The starting design is an 84-residue minibinder that rests its third and fourth helices against the transposase ISSpo3, from Pseudomonadota.

Target sequence: MAKPITIIEFMKMFPDDDACLEHLFHARFGMDHQCSRCGETGKWKKLSKQPAYTCQCGNHVHPMVGTPFHKSHTPLQKWFYAMYLFTTTRHGVPAKELQRQLSVNYKTAWRMGHEIRKYLAAVDGDTPLSGHVEADETYLGGREKARKGQSRLTNKAIVVGMVERNGDVITRVVPDTSRNSLEVTVTENVLPGSRISTDEHKGYSDLNKCGFQHETVHHKSKEYVRGDVHTNTIEGFWAMIKRSIRGTHIHVSKDHLPKYLGEFEFRWNLRHHPEVMFPLLLKRLGS

Starting design: MKINREEYEEYKRQLAEFLKLFRPGDREKIERFVANFPDPRSIPELSGELAEVRQSFRLDYSREELKELYRLLRAIFQYELSQR

A model of the two together, with the target as the first chain:
């Protein structure tokens, strides 16, 4: 069984900024990148004083341009180590932990974490779920203290979770819990014909008309399971999120919630294959 | 996404040709999924196989290949359901 790379193996792979840059070059442009000017492949040489590669014809490639690393004063190796930490910890990496591990100021650590979460969020966002899916909604993030005259719920985001049993989870922030919001979200992220289990929330009441095999459990009548009809899997995902937030003392604002959801999806989707997490993140640097 | 019968037959031909780009084990699992979906009795058996294929998709196939696969599957299944 393959195991996640160790910190020692990481340091052998990425001993300095130049090793990280070489990976970034190959991830973004390929092992045999064809020069856009002369058409040659495999002839790229690292410039000694710039984070760039030159073709024999004189054309240059700058692997960091277009990435968050380009204008950062933080060494590229620290970025790669931060990404390693995100793929090897169970409960997330708070900005204070990045600050301590990388010896950077807090604002830098905070920004680095959110840039890495953007990469994590882009892992599998384009492929719908199928088979037997559970759907549920919850309230997350936002300000704990309500503004005067407003409900505490108006300060939180509404999140729909959809989980394929024995598979992946997809989350989406929605504006409300209306049928339009919930059912459109499910339709966009789940293949037609799929079996969908939910509670009896009226926002899911027309899923059968949307091309799904919809079954409900009646939580208000204390029915939580009927055969294989239940929402225990998506509730397990919500519990994982809540434990992560509580264990790291992260305050998750509404504006940044999608990035944290991307991180939580990544951890869930690869939970049985932790050895894939870092290689996949490294591959996505080329996206 | 609504398609007519002619488009459906074309998408099925496209899917069959497209699956030749997949490893035989992955192709077999996808073909079995398509042949049995949406039969409620077969869904529990198929979920684990599709999850395994999805893992392969992350590392072994491009995002463009994955998007095209699911675009074809969605259209085909939508049509088949509309004919019930």

The binder's R54, R58 and R63 form salt bridges with an acidic patch made of the target's D124, D126, E164 and D168. Farther along helix 4, the binder's Y70, R74, F77, Q78 and L81 follow a target loop containing L191 and P192. Throughout, residues numbered below 100 are the binder's and those above are the target's. All structures and binding outcomes here are computed predictions, not measurements.

## Round 1: R63W

The binder's R63, in helix 4, forms a salt bridge with the target's D126, hydrogen-bonds to the A122 backbone and lies against R284. The R63W mutation is predicted to compromise affinity and is set aside. Tryptophan settles along V123, D124, G125 and T127, while the binder's K67 loses D126. The added surface probably does not repay the lost charge pair and hydrogen bond.

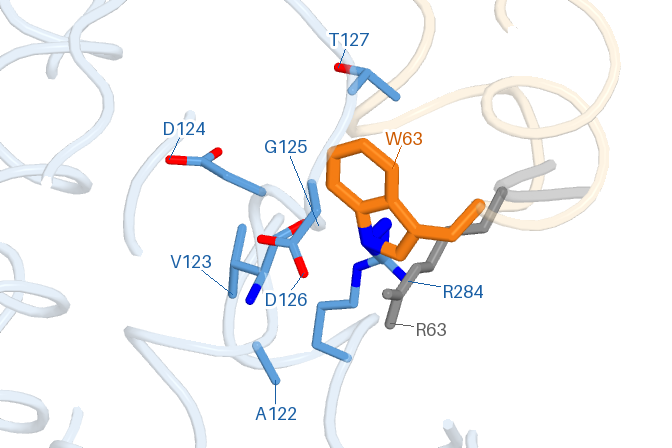
R63W beside target residues A122, D126 and R284, with the old side chain gray, the new one orange and the target's residues blue. Dashes in these pictures mark polar contacts in a single prediction; the description keeps to bonds found in a majority of the models.

## Round 2: L50N, Q55A and R58L

All three edits fall in helix 3. L50 grazes the target's S130 and E164, Q55 hydrogen-bonds to the N269 backbone, and R58 pairs with D124 and D168 while lying against L270 and L280. Relative to the working design, the trio makes the predicted interaction far weaker and is dropped. No reliable pose emerges. Losing R58's salt bridges is a plausible cause, though no edit is tested alone.

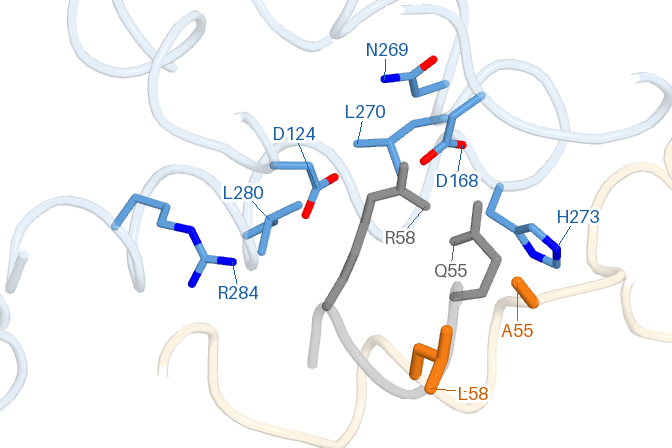
R58L and Q55A laid onto the earlier pose, near target residues D124, D168 and N269.

## Round 3: R54L, R58D and R63E

Like R58 and R63, the binder's R54 faces the acidic patch, pairing with E164 and D168 and hydrogen-bonding to T127 and the P128 backbone. When these edits replace all three arginines, contact with the target is expected to weaken drastically, so none is kept. The variant has no dependable placement, probably because acids now face acids where opposite charges used to meet.

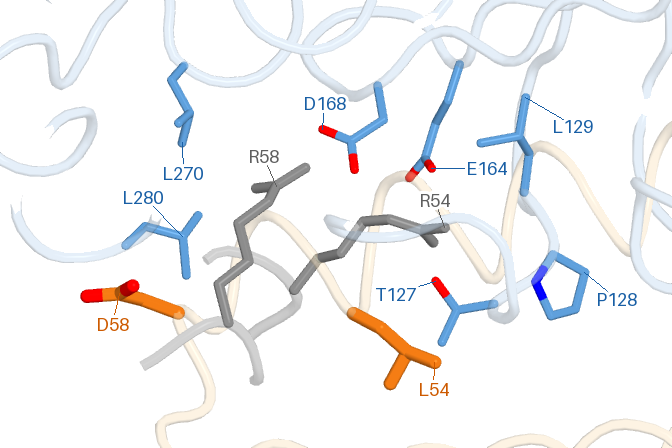
R58D and R54L laid onto the earlier pose, near target residues T127, E164 and D168.

## Round 4: I43V, A51I and R63W

In helix 3, I43 touches the target's G131 and H132, and A51 just reaches E164, N166 and G167. R63 holds D126 and A122 as before. Together, the mutations are predicted to leave affinity about the same, and the working design stands.

V43 retains only G131, I51 sits more fully on its three neighbors, and W63 lies along D124 through T127. The backbones of the binder's R58 and Y61 gain hydrogen bonds to R284. These gains may offset the cost of tryptophan, but neither companion edit can be credited alone.

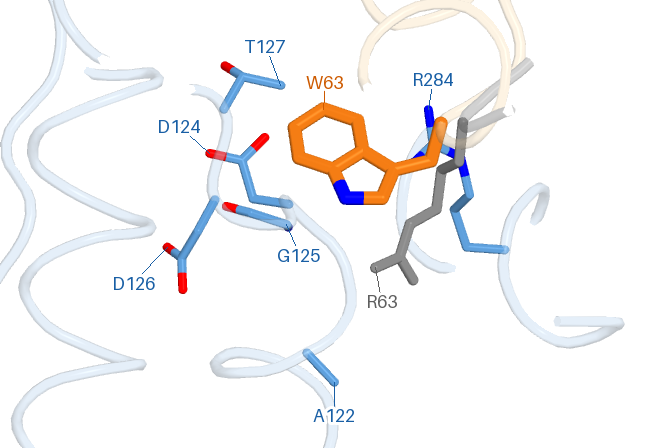
R63W near target residues A122, D124, D126 and R284.

## Round 5: R74K

R74, in helix 4, hydrogen-bonds to the backbone of the target's T187 and E188 and rests on L191 and P192. Relative to the working design, R74K makes the modelled interaction neither stronger nor weaker and is not adopted. Lysine lacks the hydrogen bonds here but keeps the packing. A long, positively charged side chain may be enough.

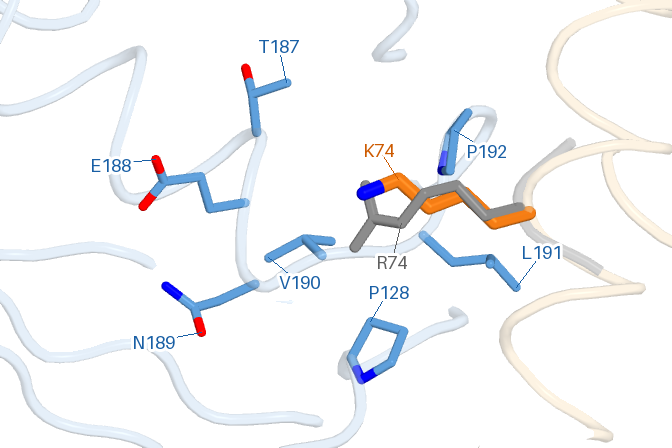
R74K near target residues T187, E188, L191 and P192.

## Round 6: L50P

L50, within helix 3, only brushes the target's S130 and E164. When L50P is applied, predicted binding weakens sharply, and leucine stays. Proline makes no lasting target contact, and the binder's F37, P38 and L81 lose contacts with G193 or S194. Because proline lacks the backbone hydrogen that a helix needs, it probably distorts the scaffold that positions other residues.

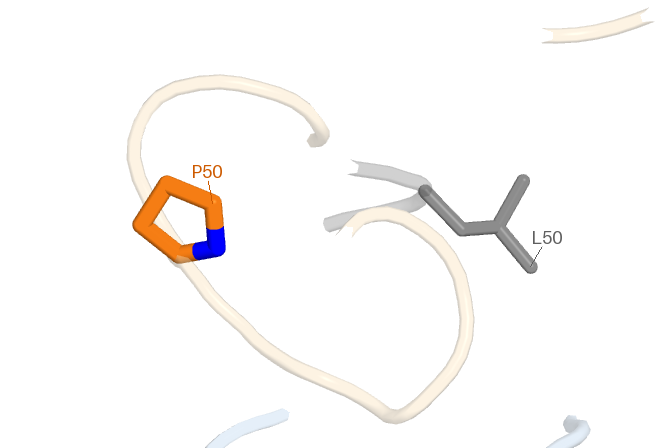
L50P, with the old binder laid onto the new pose and no target residue close enough to be drawn.

## Round 7: L81V

Near the end of helix 4, L81 rests on the target's P192 and G193. The L81V mutation is predicted to boost affinity and joins the working design. Valine keeps P192 and exchanges G193 for G211. The shorter side chain may fit this edge of the site more comfortably, although the contacts alone do not explain the gain.

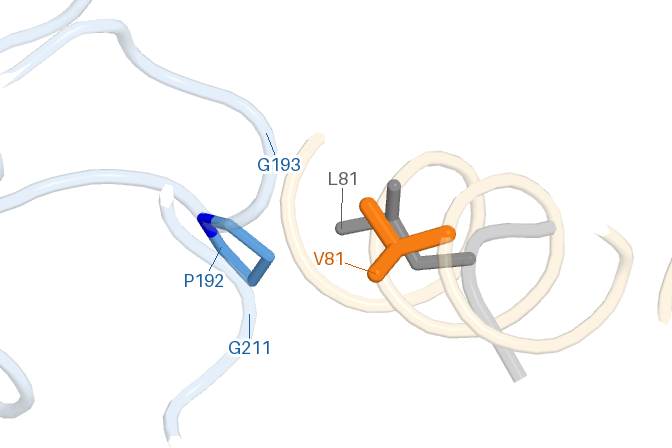
L81V near target residues P192, G193 and G211.

## Round 8: G48E

G48, in helix 3, has no consistent contact with the target. Relative to the working design, G48E leaves the computed interaction about as strong and is not retained. Glutamate reaches the target's N166 without forming a salt bridge, while the binder's F37 loses a contact with P192. Such a peripheral touch seems to add little.

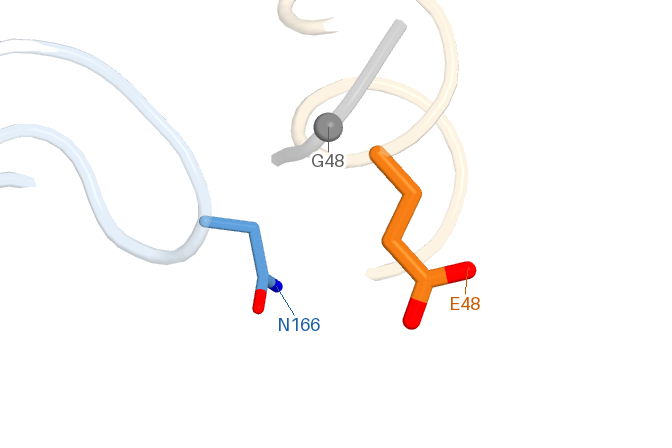
G48E beside the target's N166.

## Round 9: L50A, R54F and R58E

L50 skims the target's S130, while R54 and R58 share D168 and pair with E164 and D124, respectively. When the three edits are applied, contact with the target is expected to weaken greatly, and they are discarded. No convincing pose is found. Phenylalanine cannot form a salt bridge and glutamate likely repels the acidic patch, though the individual costs cannot be separated.

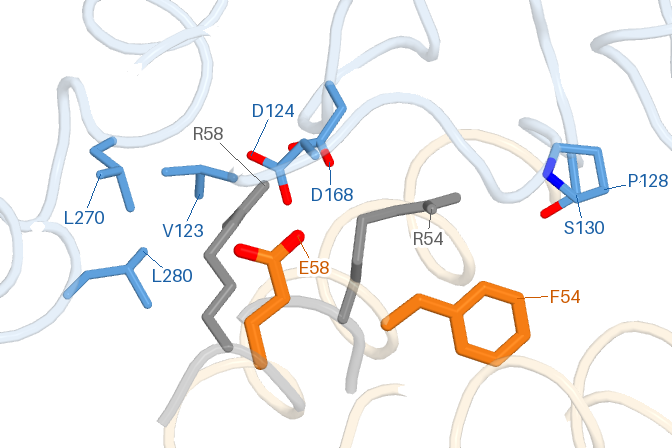
R58E and R54F laid onto the earlier pose, near target residues D124, P128 and D168.

## Round 10: F33E, L50Y and Y70W

F33, in helix 2, lies against the target's S130, which L50 also grazes. Y70, in helix 4, covers T127, P128 and L191. These mutations are predicted to compromise affinity severely and are left behind. With no trustworthy pose, the cause is uncertain: a charge replacing F33 could unsettle the fold, or either larger ring could crowd the interface.

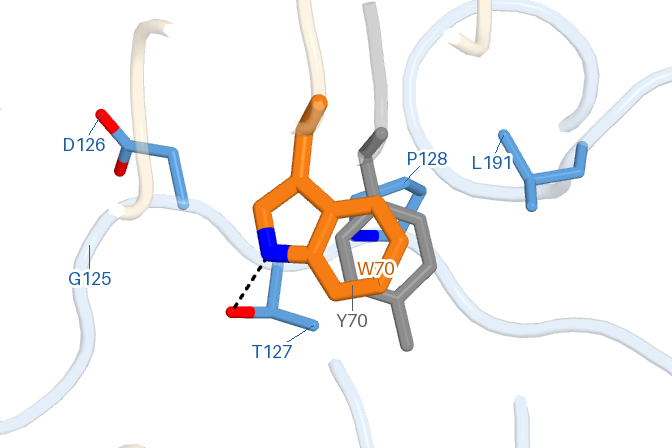
Y70W near target residues T127, P128 and L191.

## Round 11: R74L

In the working design, R74 hydrogen-bonds to the backbone of the target's T187 and E188. Relative to that design, R74L makes the predicted interaction much weaker and is rejected. Leucine lies on L191 and P192 without hydrogen bonds. Lysine did the same in round 5 at no evident cost, so the likelier loss is the positive charge, which suits the backbone carbonyls nearby.

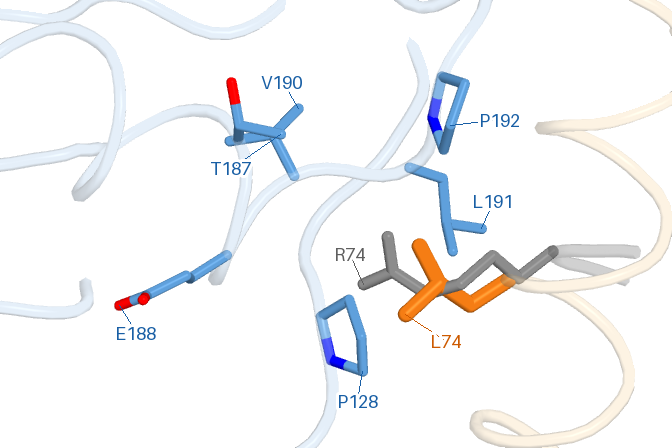
R74L near target residues T187, E188, L191 and P192.

## Round 12: Y70N

The ring of the binder's Y70 spans the target's T127, P128 and L191. When Y70N is applied, modelled binding weakens, so tyrosine remains. Asparagine reaches only P128, and new contacts from the binder's F33 to L191 and R74 to V190 do not make up the difference. A small polar group probably covers this largely nonpolar surface poorly.

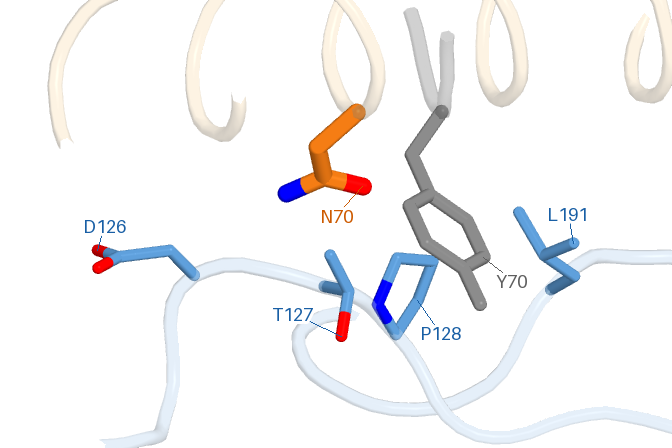
Y70N near target residues T127, P128 and L191.

## Round 13: S47L, Y70F and Q78A

S47, in helix 3, hydrogen-bonds to the backbone of the target's H132. In helix 4, Y70 covers T127, P128 and L191, and Q78 leans on P192. The combined mutations are predicted to boost affinity, and all three enter the working design.

L47 nestles against S130, G193 and S194, and its backbone hydrogen-bonds to S130. F70 preserves the ring's contacts, while A78 scarcely reaches P192. The binder's Q55 gains a hydrogen bond to E164, though F37 and P40 lose contacts. Leucine's added packing is a plausible source of the gain, but the credit belongs to the set.

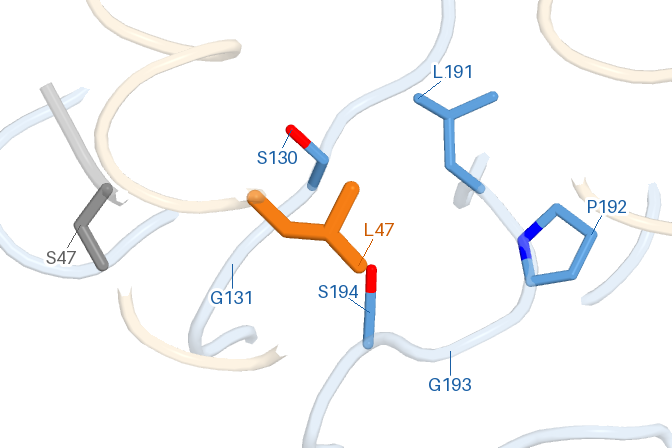
S47L, with the old binder laid onto the new pose, near target residues S130, G193 and S194.

## Round 14: R63W

R63 still pairs with the target's D126 and hydrogen-bonds to the A122 backbone. Relative to the current working design, R63W makes the predicted interaction far weaker, and arginine is kept. Tryptophan touches G125, D126, T127 and R284 but replaces neither polar link, and the binder's Q55 shifts its hydrogen bond from E164 to D168. As in round 1, packing alone seems a poor substitute.

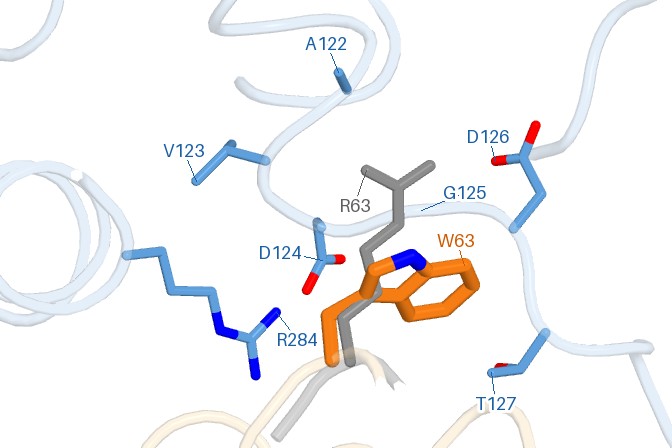
R63W near target residues A122, D126, T127 and R284.

## Round 15: F70S

The binder's F70 sits across the target's T127, P128 and L191. When F70S is applied, contact with the target is expected to weaken steeply, and the edit is dropped. The variant finds no reliable pose. Like asparagine, serine is probably too small and polar to stand in for a ring that bridges two target loops.

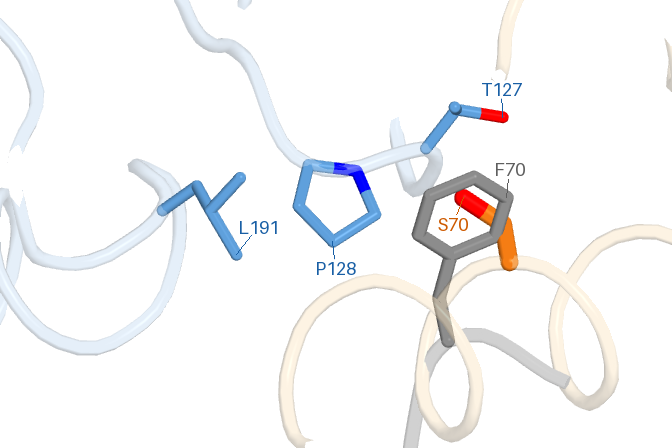
F70S near target residues T127, P128 and L191.

## Round 16: R74K

R74 hydrogen-bonds to the backbone of the target's T187 and E188 and touches L191. The R74K mutation is predicted to boost affinity and is carried forward. Unlike in round 5, lysine keeps both the hydrogen bonds and the packing. The intervening edits may position it better, but the matching contacts do not show why it surpasses arginine.

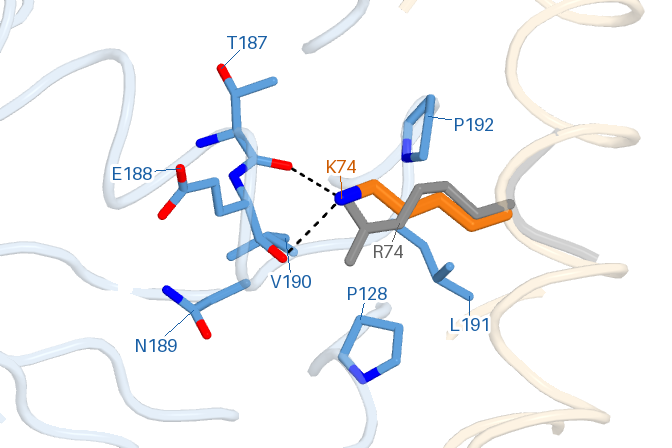
R74K near target residues T187, E188 and L191.

## The resulting design

The best design overall carries S47L, Y70F, R74K, Q78A and L81V. Its interface is confidently modelled, and it is predicted to bind far better than the starting design.

Final sequence: MKINREEYEEYKRQLAEFLKLFRPGDREKIERFVANFPDPRSIPELLGELAEVRQSFRLDYSREELKELFRLLKAIFAYEVSQR

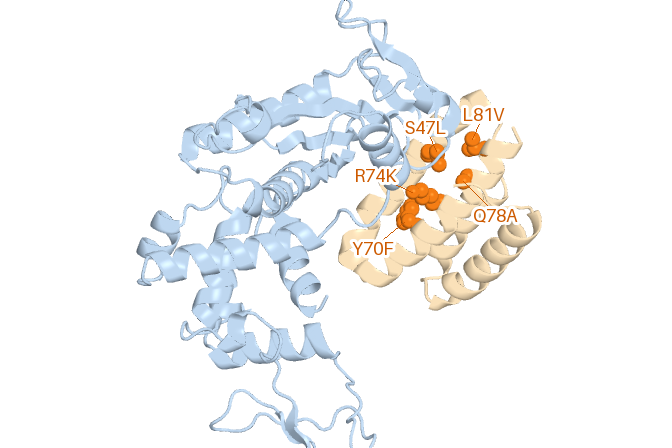
The final complex, with the target pale blue, the binder pale orange and the side chains that differ from the start as orange spheres.

The predictions favor a binder that meets the target's acidic patch with arginines: R54 for E164 and D168, R58 for D124 and D168, and R63 for D126. Only R63 is tested alone; the case for the other two rests on their contacts and on combined edits. Position 74 favors a long, positively charged side chain directed at the T187 and E188 backbone, with lysine preferred in the final setting.

Around these charges, the predictions favor nonpolar packing, with phenylalanine or tyrosine at 70 over T127 and P128, and valine at 81 beside P192. Leucine at 47 against S130 and G193 is supported as part of a set, while L59 on V276 and L280 and F77 on L191 persist untested. They disfavor acids facing the acidic patch, tryptophan alone at 63, leucine at 74, small polar residues at 70, and proline at 50 within helix 3.